The binder covers a stretch of ribosomal protein L7Ae from Bacillaceae where largely hydrophobic helical surface meets loops carrying acidic side chains. It is a nanobody of 115 residues, numbered sequentially along the chain rather than by an antibody scheme.

Target sequence: MLTRGKVNGSTKKLTQMQLTCIWVSDNIIKVLPFILVTLEDMKMSYEKVAQAKSDIIIGTKQTLKAMKNGEVDEVITADDADQSMTFKVADMARQLNIPHTRVASMKELGNACGIDVGAATVAIKQ

Starting binder: QVQLQESGGGLVQAGGSLRLSCAVSGISAYAAIMYWYRQAPGKQRELVAIIAFFDKTVYADSAKGRFTISRDNTKNTVYLQMDNLKPEDTAVYYCNALRDLEQYWGQGTQVTVSS

In silico complex, binder last:
């Protein structure tokens, strides 16, 4: 039964995740807080990349070189990229104690870099 | 246009295993929340498993310890590994994706577990 409140613009629509939770099982409610926090964390990571402007390195090969040269403060990888590419970055970041942040989407990471294509790996320079 | 296509269903004896696949096109399976549901004849559709961002998983009680949801980004495919199958697991299994408040469903794949 649909709710037909008399409130104009009814207020605030529920967030996309809250709407999903309303008519899915209790098991989805258990994961919803994780989903909401994760979406916010990824948004902050994309914004950090966008704000870094010319202080970023785009691309796995270039990022690996810069990491070896001690030029990198942080690396960001997209989970929908080819894992053979991003695994090398993750492994080197762990070995060199460089912060490594994961995001979900190459498309969004590329957008944050200001390019028309997706990005699998981005580094923020020191 | 997002499309989901399930495969891997079939007839299996109790105690056996099956691996279901959900091929995803039009979106990245990693950029959506992916679900497996099932529906037995005469019953309501029920959640089986969830895989969310960064491989966060949740299982229905009926699936815990026997089923594993996973995905492969090189093939943009979500899997449901089903082990120690029971006749009660007989159902049509559906893949579902949620992105930006939009849900996408596959057509389902039949799993039949015989005694």
């Amino acid at each position: 039964m649909l709710t037909r409140g008399k409130v104009n613009g009814s207020t605030k629509k529920l967030t996309q995740m809250q709407l999903t939770c309303i008519w899915v099982s209790d098991n989805i409610i258990k994961v919803l807080p994780f989903i909401l926090v994760t979406l916010e964390d990824m948004k902050m990571s994309y914004e950090k990349v966008a704000q870094a402007k010319s202080d970023i390195i785009i691309g796995t090969k270039q990022t690996l070189k810069a990491m070896k040269n001690g030029e990198v403060d942080e690396v960001i990888t997209a989970d929908d990229a080819d894992q053979s590419m991003t695994f090398k970055v993750a492994d080197m970041a762990r070995q060199l104690n460089i912060p490594h942040t994961r995001v979900a989407s190459m498309k969004e990471l590329g957008n944050a870099c200001g390019i028309d294509v997706g990005a699998a790996t981005v580094a923020i320079k020191q | 246009q997002v499309q989901l296509q399930e495969s891997g269903g079939g007839l299996v004896q109790a105690g056996g295993s099956l691996r279901l696949s959900c091929a995803v096109s039009g979106i990245s399976a990693y950029a959506a929340i992916m679900y497996w549901y099932r529906q037995a004849p005469g019953k309501q559709r029920e959640l089986v498993a969830i895989i969310a961002f960064f491989d966060k998983t949740v299982y229905a009680d009926s699936a815990k310890g026997r089923f594993t949801i996973s995905r492969d980004n090189t093939k943009n495919t979500v899997y449901l590994q089903m082990d120690n199958l029971k006749p009660e697991d007989t159902a049509v299994y559906y893949c579902n994706a949620l992105r930006d408040l939009e849900q996408y469903w596959g057509q389902g794949t039949q799993v039949t577990v015989s005694s």

All structures here are computed, not measured, as is every verdict on whether binding rises, falls or holds. Each round mutates the template, the best binder so far.

Do proline in place of Ile50 and arginine in place of Tyr59 make a better binder than the starting template? No, a far poorer one is predicted. In CDR2, Ile50 rests against target Ile28 and Tyr59 grazes target Asn27, but the variant has no reliable pose. Proline may distort the strand, though either mutation could be responsible.

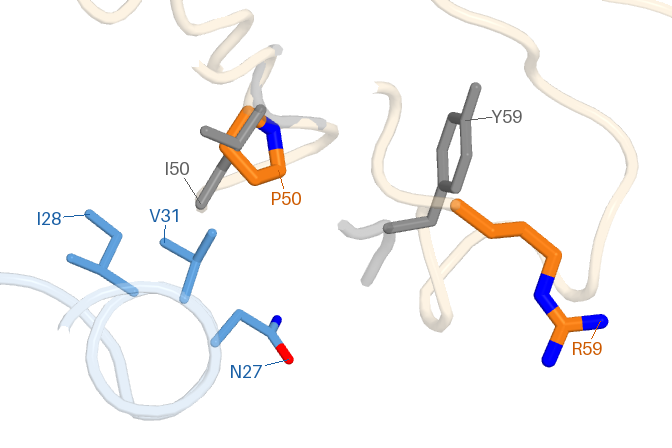
Proline at 50 and arginine at 59 are overlaid on the template's pose near target Asn27, Ile28 and Val31, with old side chains gray, new ones orange and target residues blue. Dashes in these pictures mark polar contacts in a single prediction; some don't hold up in repeat predictions, and the text doesn't count them.

Is affinity enhanced by valine in place of Tyr30, alanine in place of Val58 and serine in place of Arg99? Yes, predicted affinity rises, and this becomes the template. Val30 in CDR1 still lies against target Asp79 and Asp80, giving up tyrosine's hydrogen bond to Gln83. Ala58 in CDR2 keeps target Val31 and trades Asn27 for Ile28, while CDR3 position 99 makes no lasting contact either way.

The binder shifts, bringing its Ala31 onto target Ala104 and Ser105, and its Ala52 onto target Ile35. Smaller side chains may allow closer seating, but no single mutation can take the credit.

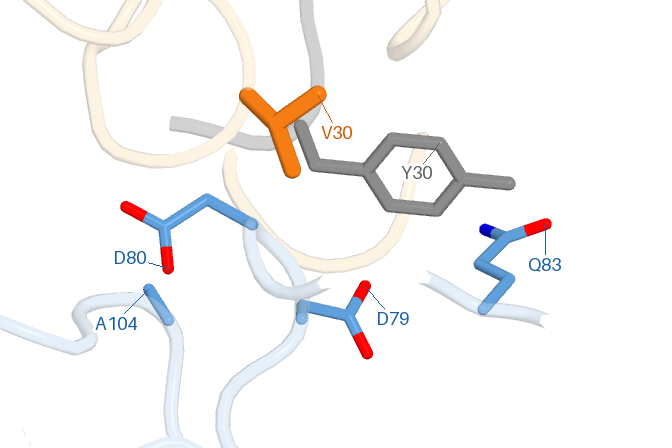
Valine in place of Tyr30 is shown with target Asp79, Asp80, Gln83 and Ala104.

What is the likely effect of arginine in place of Ile33 and alanine in place of Leu101? A large predicted loss in binding. Ile33 in CDR1 meets target Ile35, and Leu101 in CDR3 meets target Ser10 and Lys13. The variant finds no convincing placement, perhaps because arginine brings charge to a greasy contact, perhaps because alanine lacks leucine's reach.

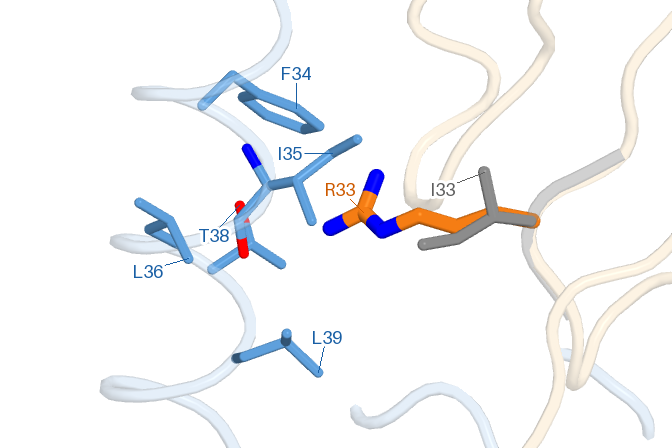
Arginine in place of Ile33 is overlaid on the template's pose near target Phe34, Ile35 and Thr38.

What should we expect from arginine in place of Tyr59, valine in place of Asp100 and glutamine in place of Leu101? Much weaker binding. In the template, the Tyr59 backbone hydrogen-bonds to target Ser25, Asp100 in CDR3 sits near the like-charged target Glu108, and Leu101 leans on target Ser10 and Lys13. Removing the charge pairing might seem helpful, but no dependable pose emerges, and the three effects cannot be separated.

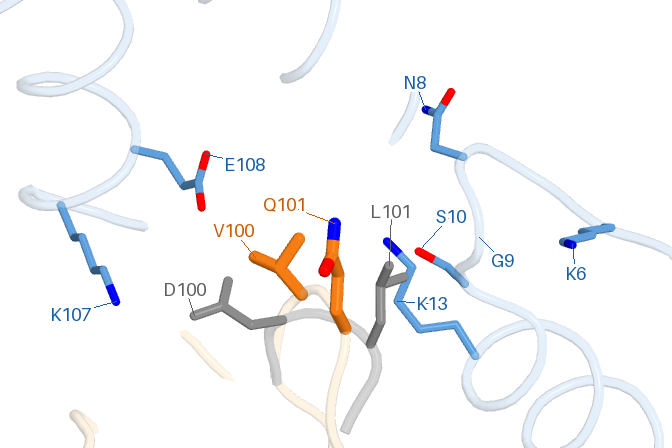
Valine at 100 and glutamine at 101 are shown with target Ser10, Lys13 and Glu108.

Does tyrosine in place of Phe54 make a better binder? No, it is predicted to be far poorer. This CDR2 ring nestles among target Thr38, Asp79, Arg102 and Val103. One added hydroxyl leaves the complex without a trustworthy pose, suggesting that the site lacks room for it or cannot satisfy its hydrogen bonding.

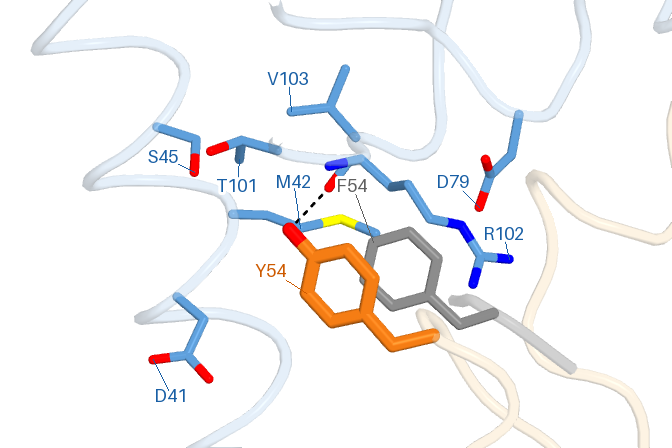
Tyrosine in place of Phe54 is shown with target Asp79, Arg102 and Val103.

Does alanine in place of Ser28 enhance affinity? No, computed affinity is greatly diminished. Ser28 in CDR1 hydrogen-bonds to target Asp80, which alanine only brushes. As the binder shifts, its framework Asn73 loses target Asp80 and Ala81, and its Ala58 loses target Ile28. New contacts from binder Leu47 to target Asn27 and binder Ile50 to target Val31 do not compensate. The serine hydroxyl appears to anchor this edge.

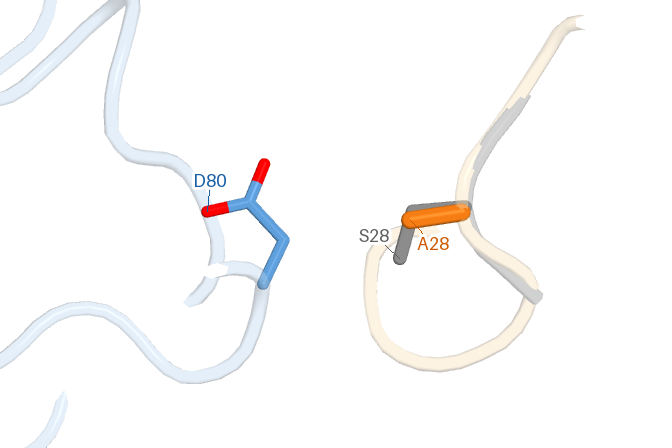
Alanine in place of Ser28 is shown by target Asp80, with the old binder overlaid on the new pose.

What is likely to follow from leucine in place of Phe53, tryptophan in place of Tyr59 and leucine in place of Glu102? A steep loss in modelled binding, with no credible pose. Phe53 in CDR2 covers target Thr38, Leu39, Met42 and Ala104, a patch that leucine may fill less well. Tyr59 bonds through its backbone and Glu102 in CDR3 has no stable partner, yet neither mutation can be cleared.

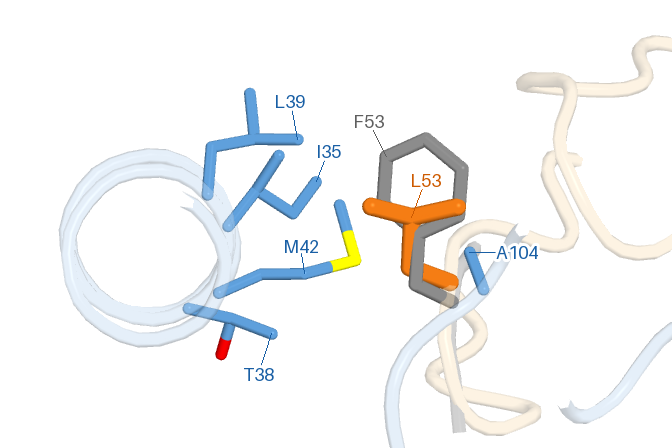
Leucine in place of Phe53 is shown with target Thr38, Leu39, Met42 and Ala104.

What would leucine in place of Asp100 do to binding strength? It is predicted to weaken it. The like-charge pairing with target Glu108 disappears, but leucine hardly reaches that residue, and the binder shifts so that its Ala58 leaves target Ile28. A hydrophobic side chain may gain little beside this charged surface.

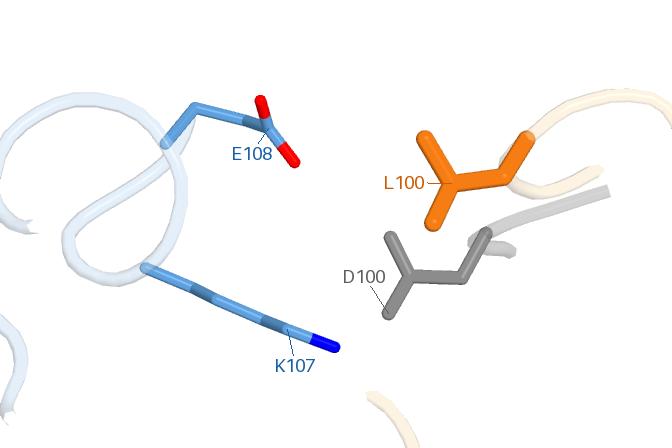
Leucine in place of Asp100 is shown with target Lys107 and Glu108.

Is the binder better with tyrosine in place of Val30 and proline in place of Lys56? No, the prediction is far poorer. Val30 contacts target Asp79 and Asp80, and Lys56 in CDR2 lies along target Phe34, whereas the variant has no settled placement. Since the starting binder accommodates Tyr30, proline is the likelier cause, though this is not tested alone.

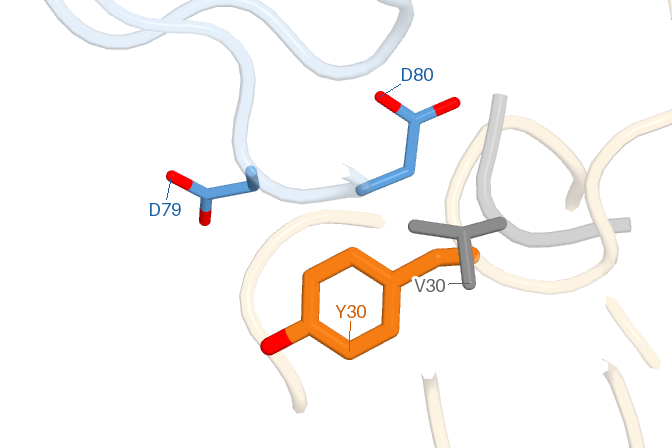
Tyrosine in place of Val30 is shown with target Asp79 and Asp80.

Do valine in place of Leu98 and threonine in place of Gln103 enhance affinity? Yes, modelled affinity is enhanced, and both join the template. In CDR3, Leu98 rests on target Met17 and Gln103 skims target Gln16, while neither replacement holds a lasting contact. The contacts do not explain this gain.

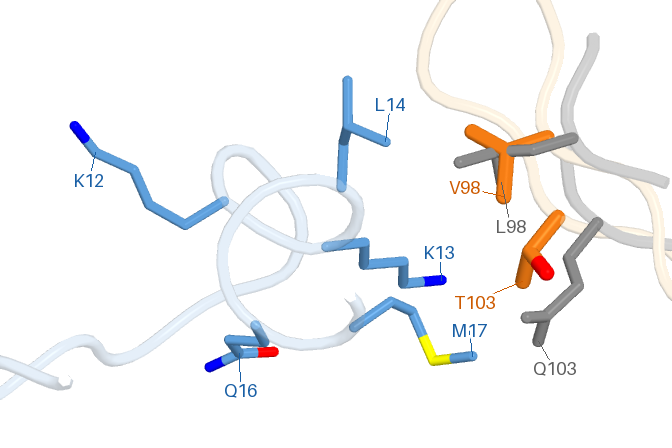
Valine at 98 and threonine at 103 are shown with target Gln16 and Met17.

What is the likely effect of arginine in place of Asp100? No real change is predicted, so aspartate stays. The pose shifts and arginine forms a salt bridge with target Glu108, but it also approaches the positive target Lys107. Attraction and repulsion may roughly cancel.

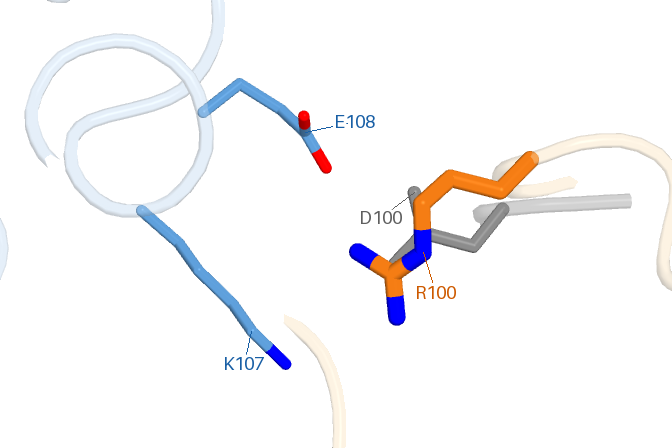
Arginine in place of Asp100 is shown with target Lys107 and Glu108.

What would you expect of glutamate in place of Tyr35, tyrosine in place of Phe54 and methionine in place of Val98? Sharply weaker binding in the model, with no reliable pose. Neither Tyr35 in CDR1 nor Val98 holds the target steadily in the template. Disturbing the Phe54 site could suffice, as that mutation is damaging alone.

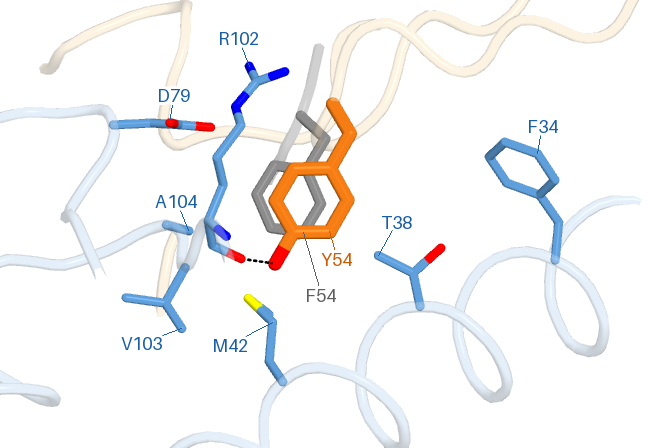
Tyrosine in place of Phe54 is shown with target Thr38, Asp79, Arg102 and Val103.

Does arginine in place of Ile50 give a better binder? No, a much poorer one is predicted, and its placement is uncertain. A long, charged side chain replaces the hydrophobic partner of target Ile28. Together with the proline variant, this suggests that the position needs isoleucine's shape and nonpolar packing.

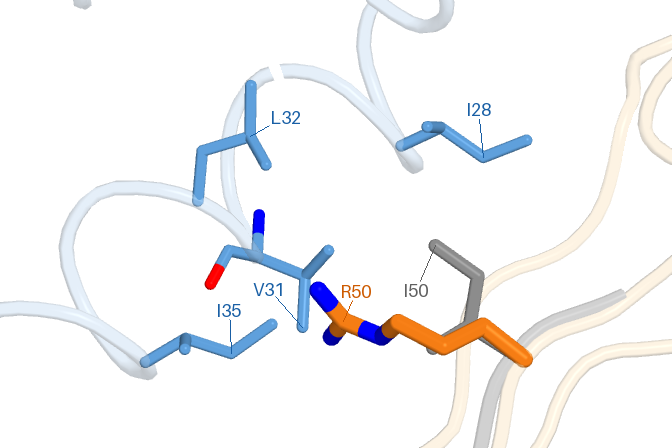
Arginine in place of Ile50 is overlaid on the template's pose near target Ile28, Val31 and Ile35.

Is affinity enhanced by tyrosine in place of Phe54, glutamate in place of Tyr59 and phenylalanine in place of Leu101? No, predicted affinity falls steeply, and no convincing pose remains. In the template, the Tyr59 backbone bonds to target Ser25, and Leu101 only grazes target Lys13 and Leu14. Tyrosine at 54 could again account for the loss, so little is learned about its companions.

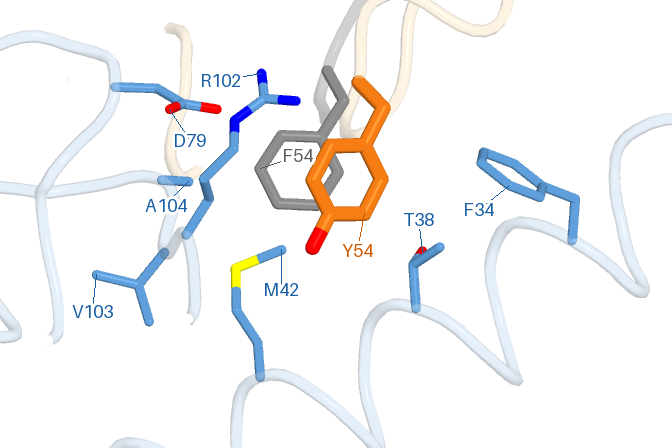
Tyrosine in place of Phe54 is shown among target Thr38, Met42, Asp79 and Arg102.

What is valine in place of Ile33 likely to do? It brings a predicted gain in binding and is kept. Valine preserves the contact with target Ile35 while being one carbon smaller. It may fit more comfortably, though no new contact explains the improvement.

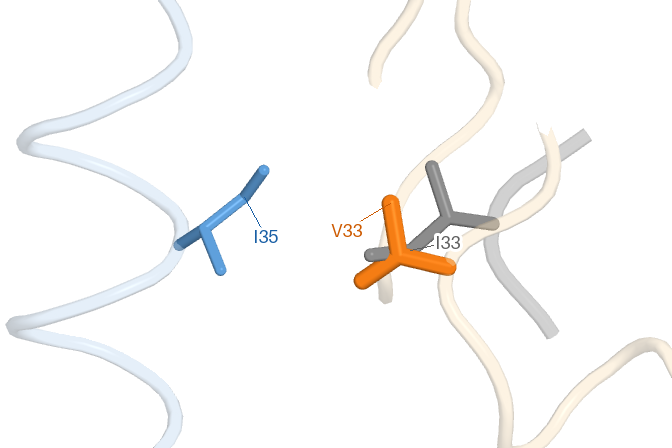
Valine in place of Ile33 is shown with target Ile35.

The best design overall carries Val30, Val33, Ala58, Val98, Ser99 and Thr103. It has a confidently modelled interface and is predicted to bind far better than the starting binder.

Final binder: QVQLQESGGGLVQAGGSLRLSCAVSGISAVAAVMYWYRQAPGKQRELVAIIAFFDKTAYADSAKGRFTISRDNTKNTVYLQMDNLKPEDTAVYYCNAVSDLETYWGQGTQVTVSS

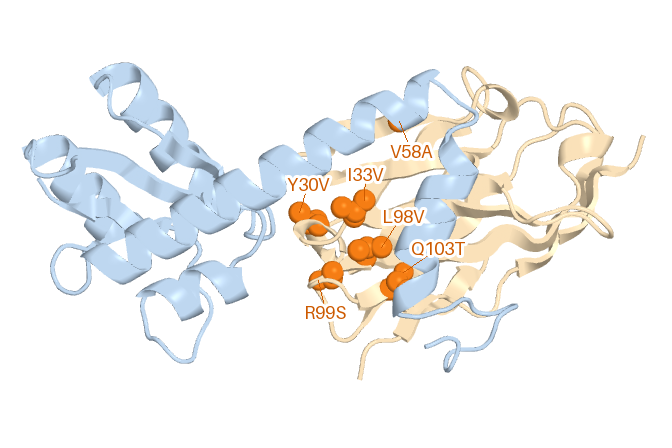
The whole final complex shows the target pale blue, the binder pale orange and side chains that differ from the start as orange spheres.

What does this target want from a binder? The predictions favor nonpolar packing on its helices: binder Phe53 over target Leu39 and Met42, Phe54 between target Thr38 and Val103, Ile50 against target Ile28, and a compact valine at 33 against target Ile35. At the acidic loop they favor the hydroxyl of binder Ser28 bonded to target Asp80, with binder Asn73 holding the neighboring backbone. Smaller side chains at binder positions 30, 58, 98, 99 and 103 are favored too, though only as parts of combinations.

They argue against tyrosine at binder position 54, arginine at 50, alanine at 28 and leucine at 100, where reversing the charge also brings no gain. Proline in CDR2, arginine at 33, leucine at 53 and replacements of Tyr59 or Leu101 deserve caution, but are seen only alongside other mutations.